The binder covered a face of Internalin, from Bacteroidota, made of a row of strands and their neighbouring loops. Tyrosines, a histidine and isoleucines lay on the strands, with acidic, basic and other polar side chains among and around them.

The target sequence, possibly one domain of the protein: MTKFSKSREKYLLEKYFNTKNKKNIPAYLSQFGCRDCDTTDEDLFFLTQYITEVNHLALGGTFVTEHGLQYLKKLNNVEYLDLRSMRLNDDNLDCILHFKNLEYLYIKFTDVTVNGISKILQSFSGLQTLIAEIPENESNFIELWQQQYPKVELIISLR

The starting design, a 65-residue minibinder: LPENFDFEKTLRYDGKEYIIYGVPIDPDDPDLFEIYVVRKDTGEIKKGIAYREDVIYTAVMVLQQ

Folding the sequences together gives this model.
Amino acid sequence: MTKFSKSREKYLLEKYFNTKNKKNIPAYLSQFGCRDCDTTDEDLFFLTQYITEVNHLALGGTFVTEHGLQYLKKLNNVEYLDLRSMRLNDDNLDCILHFKNLEYLYIKFTDVTVNGISKILQSFSGLQTLIAEIPENESNFIELWQQQYPKVELIISLR
Amino acid sequence: LPENFDFEKTLRYDGKEYIIYGVPIDPDDPDLFEIYVVRKDTGEIKKGIAYREDVIYTAVMVLQQ
């Protein structure tokens, strides 16, 4: 775990919460992050010390590493999650599987396999949209998933 | 609002509910849409352009403007 200097902590409080006072920090954000932004593991660690719920979480294309993704375990609810190009894989999926109300997930350009996608589909009963990619030679999974999970919009690219 | 849409999606953002409508804008690029992000309680409309996979992302971005 990282401790921040008082100056660094005040900088981050103003940047992310527009306040100098820890007592004014909400437990809920409607939105955090943006695609291809400079968000780091430090930023996510700092956020998760105060915030327990983020409606729209956009980490895709950021500097968050496989290590930083473990901080997602401290959040208890995310409904819209962008992990484009993040270091997500079948072995670390558990960092997001607790988001019981997840409705939207973007995981193109990650290391998640067809096995990981199947686990995602089994785990999120309210999922409405999954954006992913799979090898062309595994395209038979798309029809199987559509039959098994007919309520999910599958936007699957072939690589 | 155009008369015909290719799709309609719901979105919750910042405690409000929206409907996103999409209209294809290029017959040579059928996954490219003009989107209409309509706030359900007011009817206020914001517009954007997005590929199908980016509709939700783009809707959130235009709502932040």

Every structure and outcome here was computed, not measured in an assay. Each round changed the current lead, initially the starting design, and was judged against it.

Round 1 made Lys9His in the binder's first strand, where lysine had formed a salt bridge with target Glu153. The change left the predicted hold about as it was. Histidine hydrogen-bonded to Glu153 and rested against it, while binder Arg52 took over the salt bridge, which may have compensated. The change was not kept.

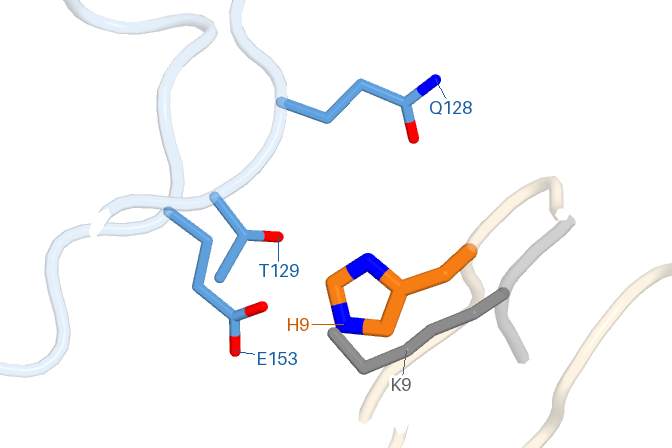
Lys9His beside target Gln128, Thr129 and Glu153, with the old side chain gray, the new one orange and target residues blue. Throughout, dashed lines are the polar contacts of just the one model drawn; the description keeps to bonds found in a majority of the models.

Round 2 made Arg12Gln in the same strand. Arginine had formed backbone hydrogen bonds to target His56 and Tyr80, and salt bridges with Glu79 and Glu103. According to the prediction, the binder became far worse at holding the target. Glutamine only grazed target Asn55, His56 and Tyr80. Shorter and uncharged, it probably could not secure the strand beside the two glutamates.

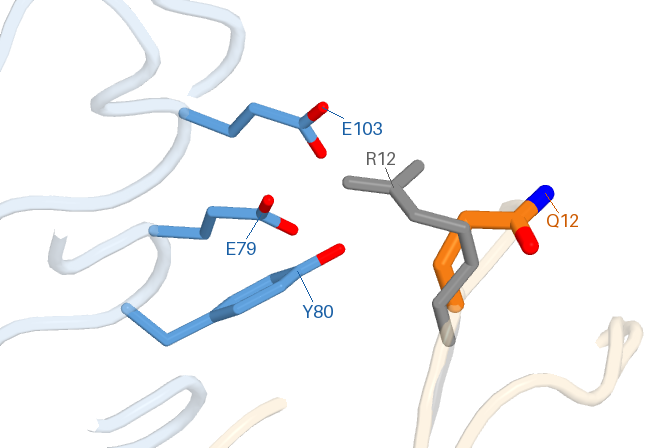
Arg12Gln with target Glu79, Tyr80 and Glu103.

Round 3 combined Asp14Glu, in a loop, with Gln64Ser, in the helix. Aspartate had hydrogen-bonded to target Ser30, and glutamine had brushed Gln31. The predicted binding outlook was neutral, and neither change was kept. Glutamate preserved the bond, while binder Ser64 and Met61 settled against target Gln31. These small adjustments apparently added little, or offset one another.

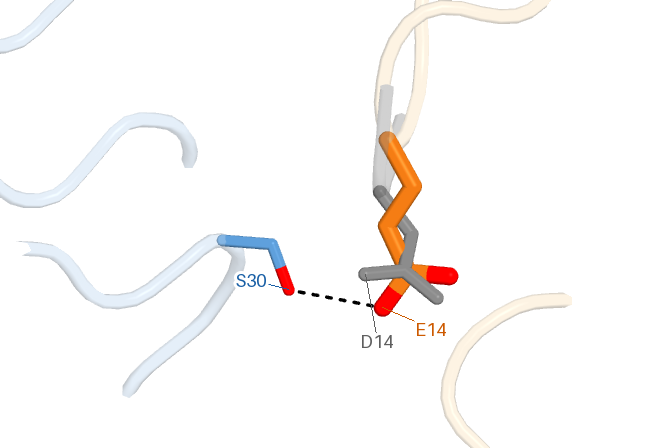
Asp14Glu beside target Ser30.

Round 4 made Ile56Val in the binder's helix, where isoleucine had lain against target Tyr80 and Tyr104. The computed verdict was neutral for binding, so the current lead stayed. Valine reached both rings, suggesting that a branched hydrophobic side chain one carbon smaller was enough.

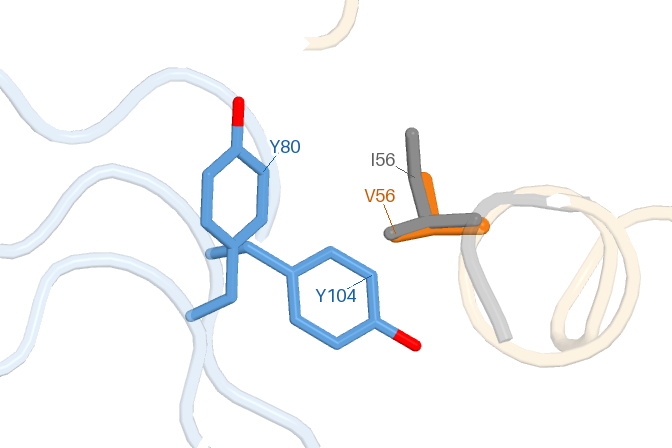
Ile56Val against target Tyr80 and Tyr104.

Round 5 made Gln64Asn, shortening the side chain that had brushed target Gln31. The change seemed to hurt predicted binding. Asparagine gained a hydrogen bond to Gln31, but binder Arg12 lost its backbone bond to target His56, and binder Asp14 its bond to target Ser30. The local gain may have come at the cost of the fit elsewhere.

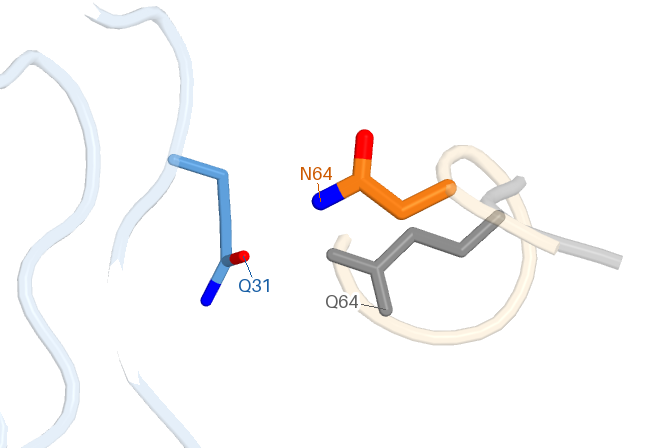
Gln64Asn beside target Gln31.

Round 6 paired Arg12Phe with Arg52Leu. The first arginine had bridged target Glu79 and Glu103, and the second, in a loop, had leaned on Ile155. The pair left the predicted hold looser. Phe12 kept the backbone bonds and Leu52 kept the packing, so the missing salt bridges were the likeliest cause, though neither change was tested alone.

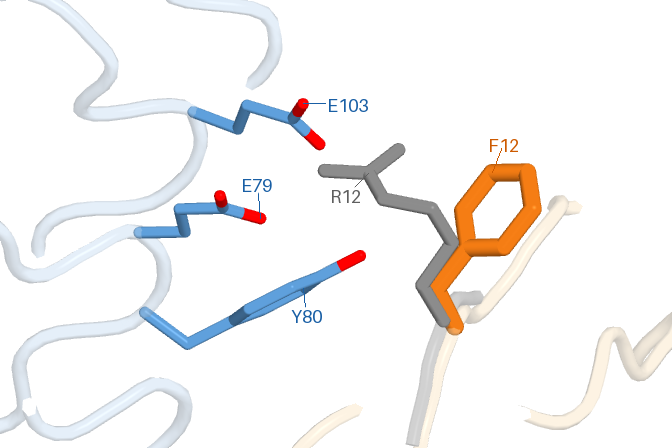
Arg12Phe with target Glu79, Tyr80 and Glu103.

Round 7 made Arg12Tyr, again replacing the partner of the two target glutamates. The prediction had the binder holding the target far less well. The backbone bonds survived without the salt bridges, suggesting that an aromatic ring could not stand in for positive charge. The contacts did not explain why this fared worse than the previous pair.

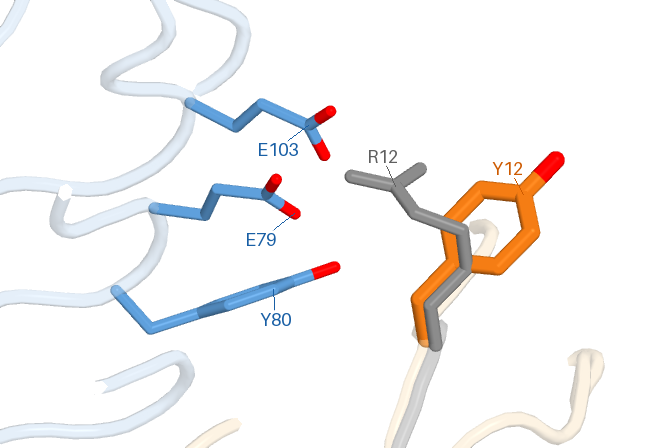
Arg12Tyr with target Glu79, Tyr80 and Glu103.

Round 8 joined Arg12Ile, at that salt-bridging position, with Val60Gln, where the helix had rested on target His56. The predicted outlook for binding was strongly negative. Ile12 kept only the backbone bonds. Gln60 added a hydrogen bond to His56, but the binder's Asp14 lost its bond to target Ser30 and its Ile56 left target Tyr80. Lost charge probably contributed, though the two changes could not be separated.

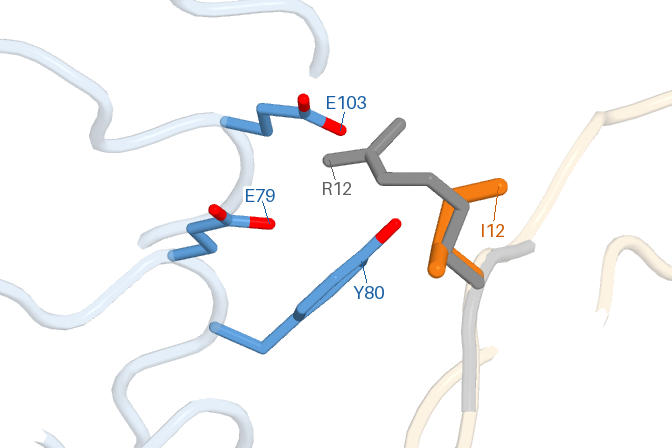
Arg12Ile with target Glu79, Tyr80 and Glu103.

Round 9 made Glu53Leu in the loop before the helix. Glutamate had hydrogen-bonded to target Tyr106, lain against that ring and Ile131, and formed a salt bridge with Lys108. The computed verdict was strongly destabilizing for binding. The binder could no longer be placed reliably, so there were no new contacts to read. Leucine offered packing but neither polar interaction, a plausible reason.

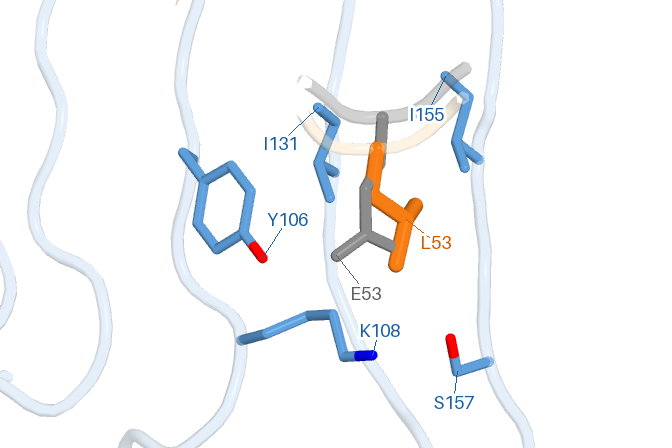
Glu53Leu among target Tyr106, Lys108 and Ile131.

Round 10 combined Asp14Leu with Glu53Ile, replacing the acids that had engaged target Ser30 and the Tyr106 and Lys108 pair, respectively. The changes seemed to hurt predicted binding badly. No dependable arrangement of the complex emerged. Losing the Glu53 carboxylate may have been enough, leaving the effect of Leu14 unknown.

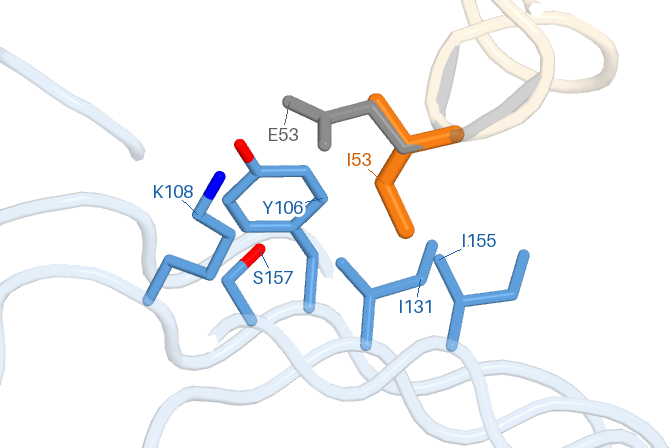
Glu53Ile laid onto the earlier design's pose, near target Tyr106, Lys108 and Ile131.

Round 11 made Arg12Lys and Asp54Met. Arginine had reached both target glutamates, and the loop aspartate had formed a salt bridge with target Arg35. Together the changes left the modelled hold far looser. Lysine kept the backbone bonds but bridged only Glu103, methionine merely lay against Arg35, and binder Asp14 lost its hydrogen bond. Either missing bridge could have mattered, and arginine's broad charged tip seemed better suited than lysine's to spanning two acids.

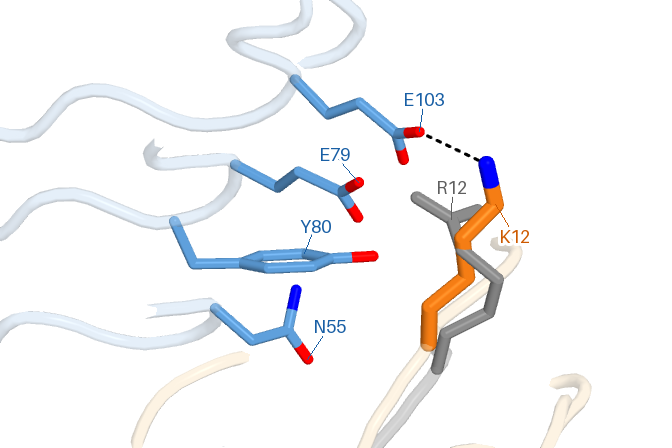
Arg12Lys with target Asn55, Glu79, Tyr80 and Glu103.

Round 12 made Met61Leu and Gln64Arg near the end of the helix. Methionine had made no lasting target contact, and glutamine had only skimmed target Gln31. According to the prediction, the binder became better at holding the target, and both changes entered the current lead. Arg64 lay against Gln31, while Leu61 still had no steady partner. Arginine's longer reach may have helped, or leucine may have steadied the helix, but neither could be credited alone.

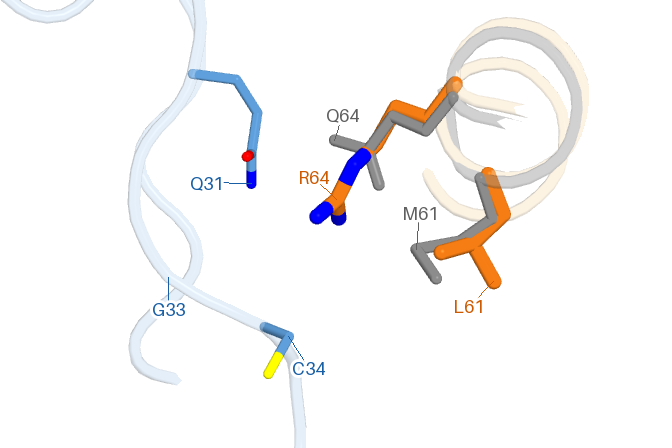
Gln64Arg and Met61Leu with target Gln31, Gly33 and Cys34.

Round 13 paired Arg52Ala with Ile56Gln. Arginine had touched target Ile155, and isoleucine had sat against Tyr80 and Tyr104. The computed binding outlook was strongly negative, and the binder's position became uncertain. A polar amide may have suited the two rings poorly, unlike isoleucine or valine, although trimming Arg52 could also have contributed.

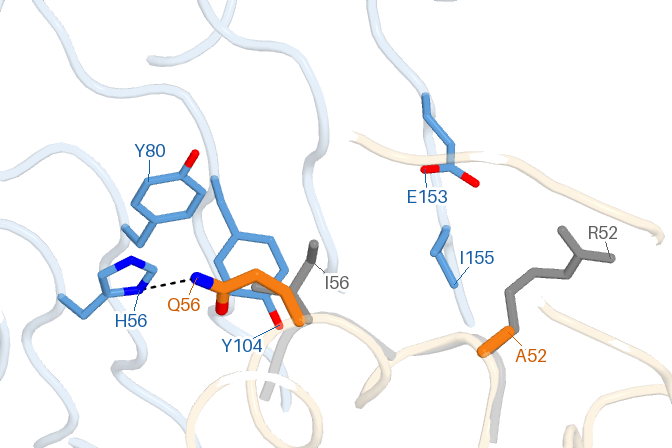
Ile56Gln and Arg52Ala with target His56, Tyr80, Tyr104, Glu153 and Ile155.

Round 14 made Arg52Phe and, in the helix, Tyr57Glu. The old residues had rested on target Ile155 and Arg35, respectively. The predicted verdict was strongly destabilizing for binding. Phe52 still touched Ile155. Glu57 hydrogen-bonded to target His56 and Tyr104 but sat close to the like charge of Asp82. Although other bonds formed, binder Arg12 and Tyr13 lost contacts with target His56, and binder Glu53 lost its bond to target Tyr106. Repulsion plausibly disturbed the interface, though Tyr57Glu was not tested alone.

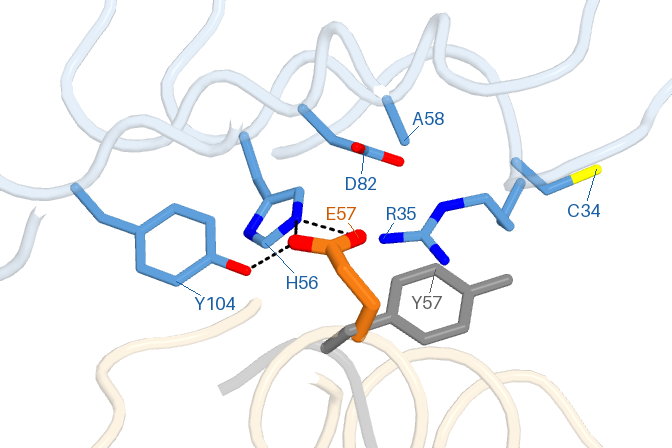
Tyr57Glu among target Arg35, His56, Asp82 and Tyr104.

Round 15 made Tyr13Ser in the first strand, where the ring had lain against target Gln31 and His56. The change seemed to hurt modelled binding. Serine scarcely reached target Asn55 and His56, and was probably too small to cover the same surface.

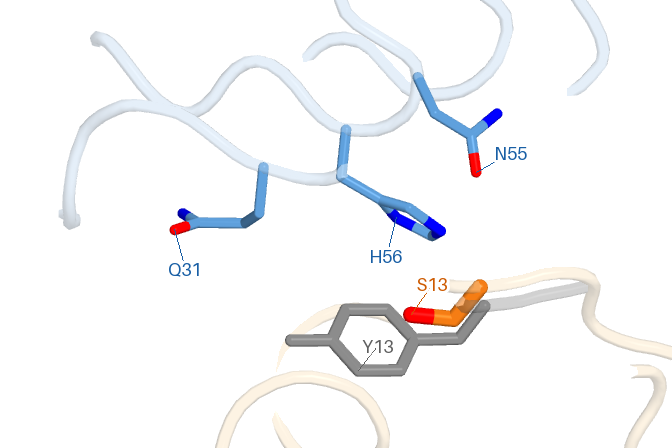
Tyr13Ser beside target Gln31, Asn55 and His56.

Round 16 made Glu53Met, replacing the partner of target Tyr106, Lys108 and Ile131. It left the predicted hold far looser than the current lead's. The binder again had no trustworthy placement. Because methionine is unbranched and roughly glutamate's size, the result pointed to the carboxylate as the missing feature.

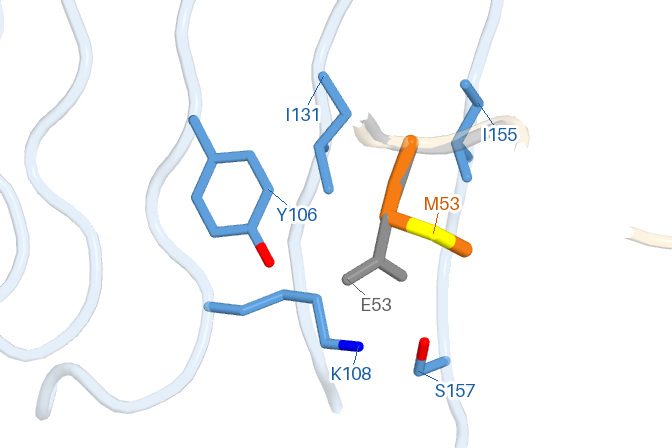
Glu53Met laid onto the earlier design's pose, near target Tyr106, Lys108 and Ile131.

Round 17 combined Asp54Glu with Val60Arg. Aspartate had paired with target Arg35, and valine had touched His56. By the prediction, the binder became far worse at holding the target. Glu54 bridged target Arg35 and Arg84 and hydrogen-bonded to Tyr106, which lost its bond to binder Glu53. Arg60 left target His56 to bond with Gln31 and the backbone of Gly33. Either change may have displaced a more useful contact than those it added.

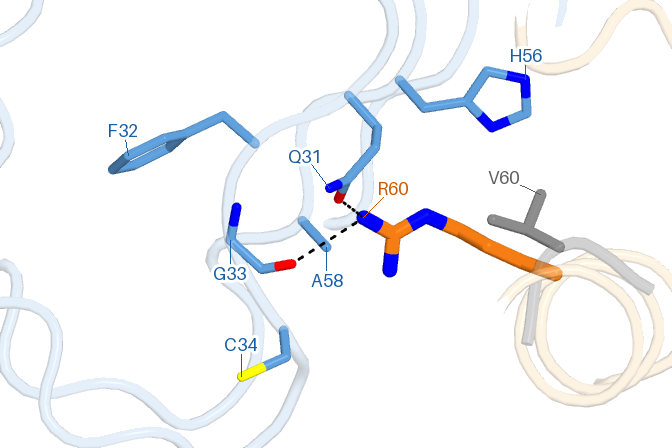
Val60Arg near target Gln31, Gly33 and His56.

Round 18 made Leu11Met in the first strand, where leucine had rested on target Tyr80. The predicted binding outlook was positive, and the change joined the current lead. Methionine touched both Tyr80 and His56, probably because its flexible chain could reach across the two rings. Binder Glu53 also gained a backbone hydrogen bond to target Tyr104, and binder Tyr57 met target Ala58, suggesting a closer overall fit.

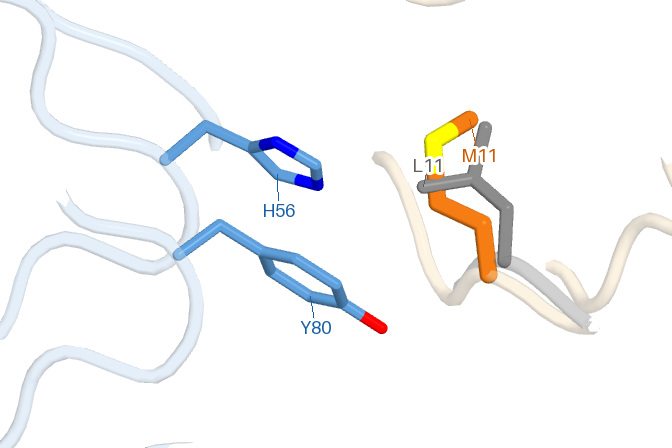
Leu11Met against target His56 and Tyr80.

The best design overall carried Leu11Met, Met61Leu and Gln64Arg. It was predicted to bind better than the starting design, and its interface was modelled with confidence.

Its sequence: LPENFDFEKTMRYDGKEYIIYGVPIDPDDPDLFEIYVVRKDTGEIKKGIAYREDVIYTAVLVLRQ

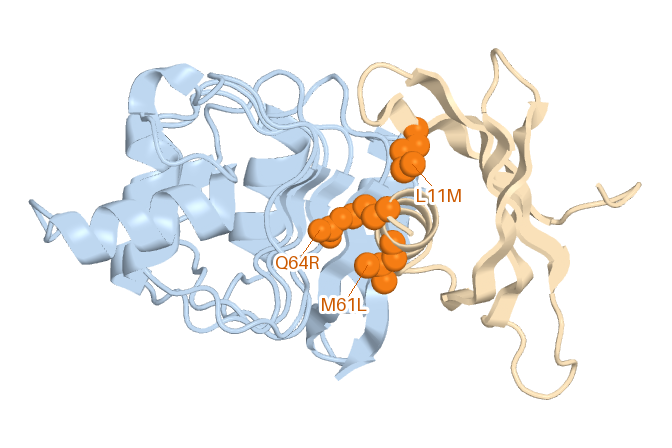
The whole final complex, with the target pale blue, the binder pale orange and the side chains that differ from the start as orange spheres.

The predictions favored a binder with two charged anchors: arginine at position 12, spanning target Glu79 and Glu103, and glutamate at 53, meeting target Tyr106 and Lys108. Over the target's His56, Tyr80 and Tyr104 they favored hydrophobic or aromatic cover, supplied by methionine at 11, tyrosine at 13, isoleucine or valine at 56, and valine at 60. Arginine at 64, beside target Gln31, was favored together with leucine at 61. Binder Asp54 and Tyr57 appeared to suit target Arg35, although these, like Arg52 and Val60, were only ever changed alongside another residue. Histidine at 9 was tolerated, as was glutamate at 14 paired with serine at 64.

The predictions disfavored neutral side chains at either anchor, serine at 13, asparagine at 64 and, less certainly, a polar residue at 56 or an acid near target Asp82. They also went against variants that gained hydrogen bonds or salt bridges while loosening the anchors' existing contacts.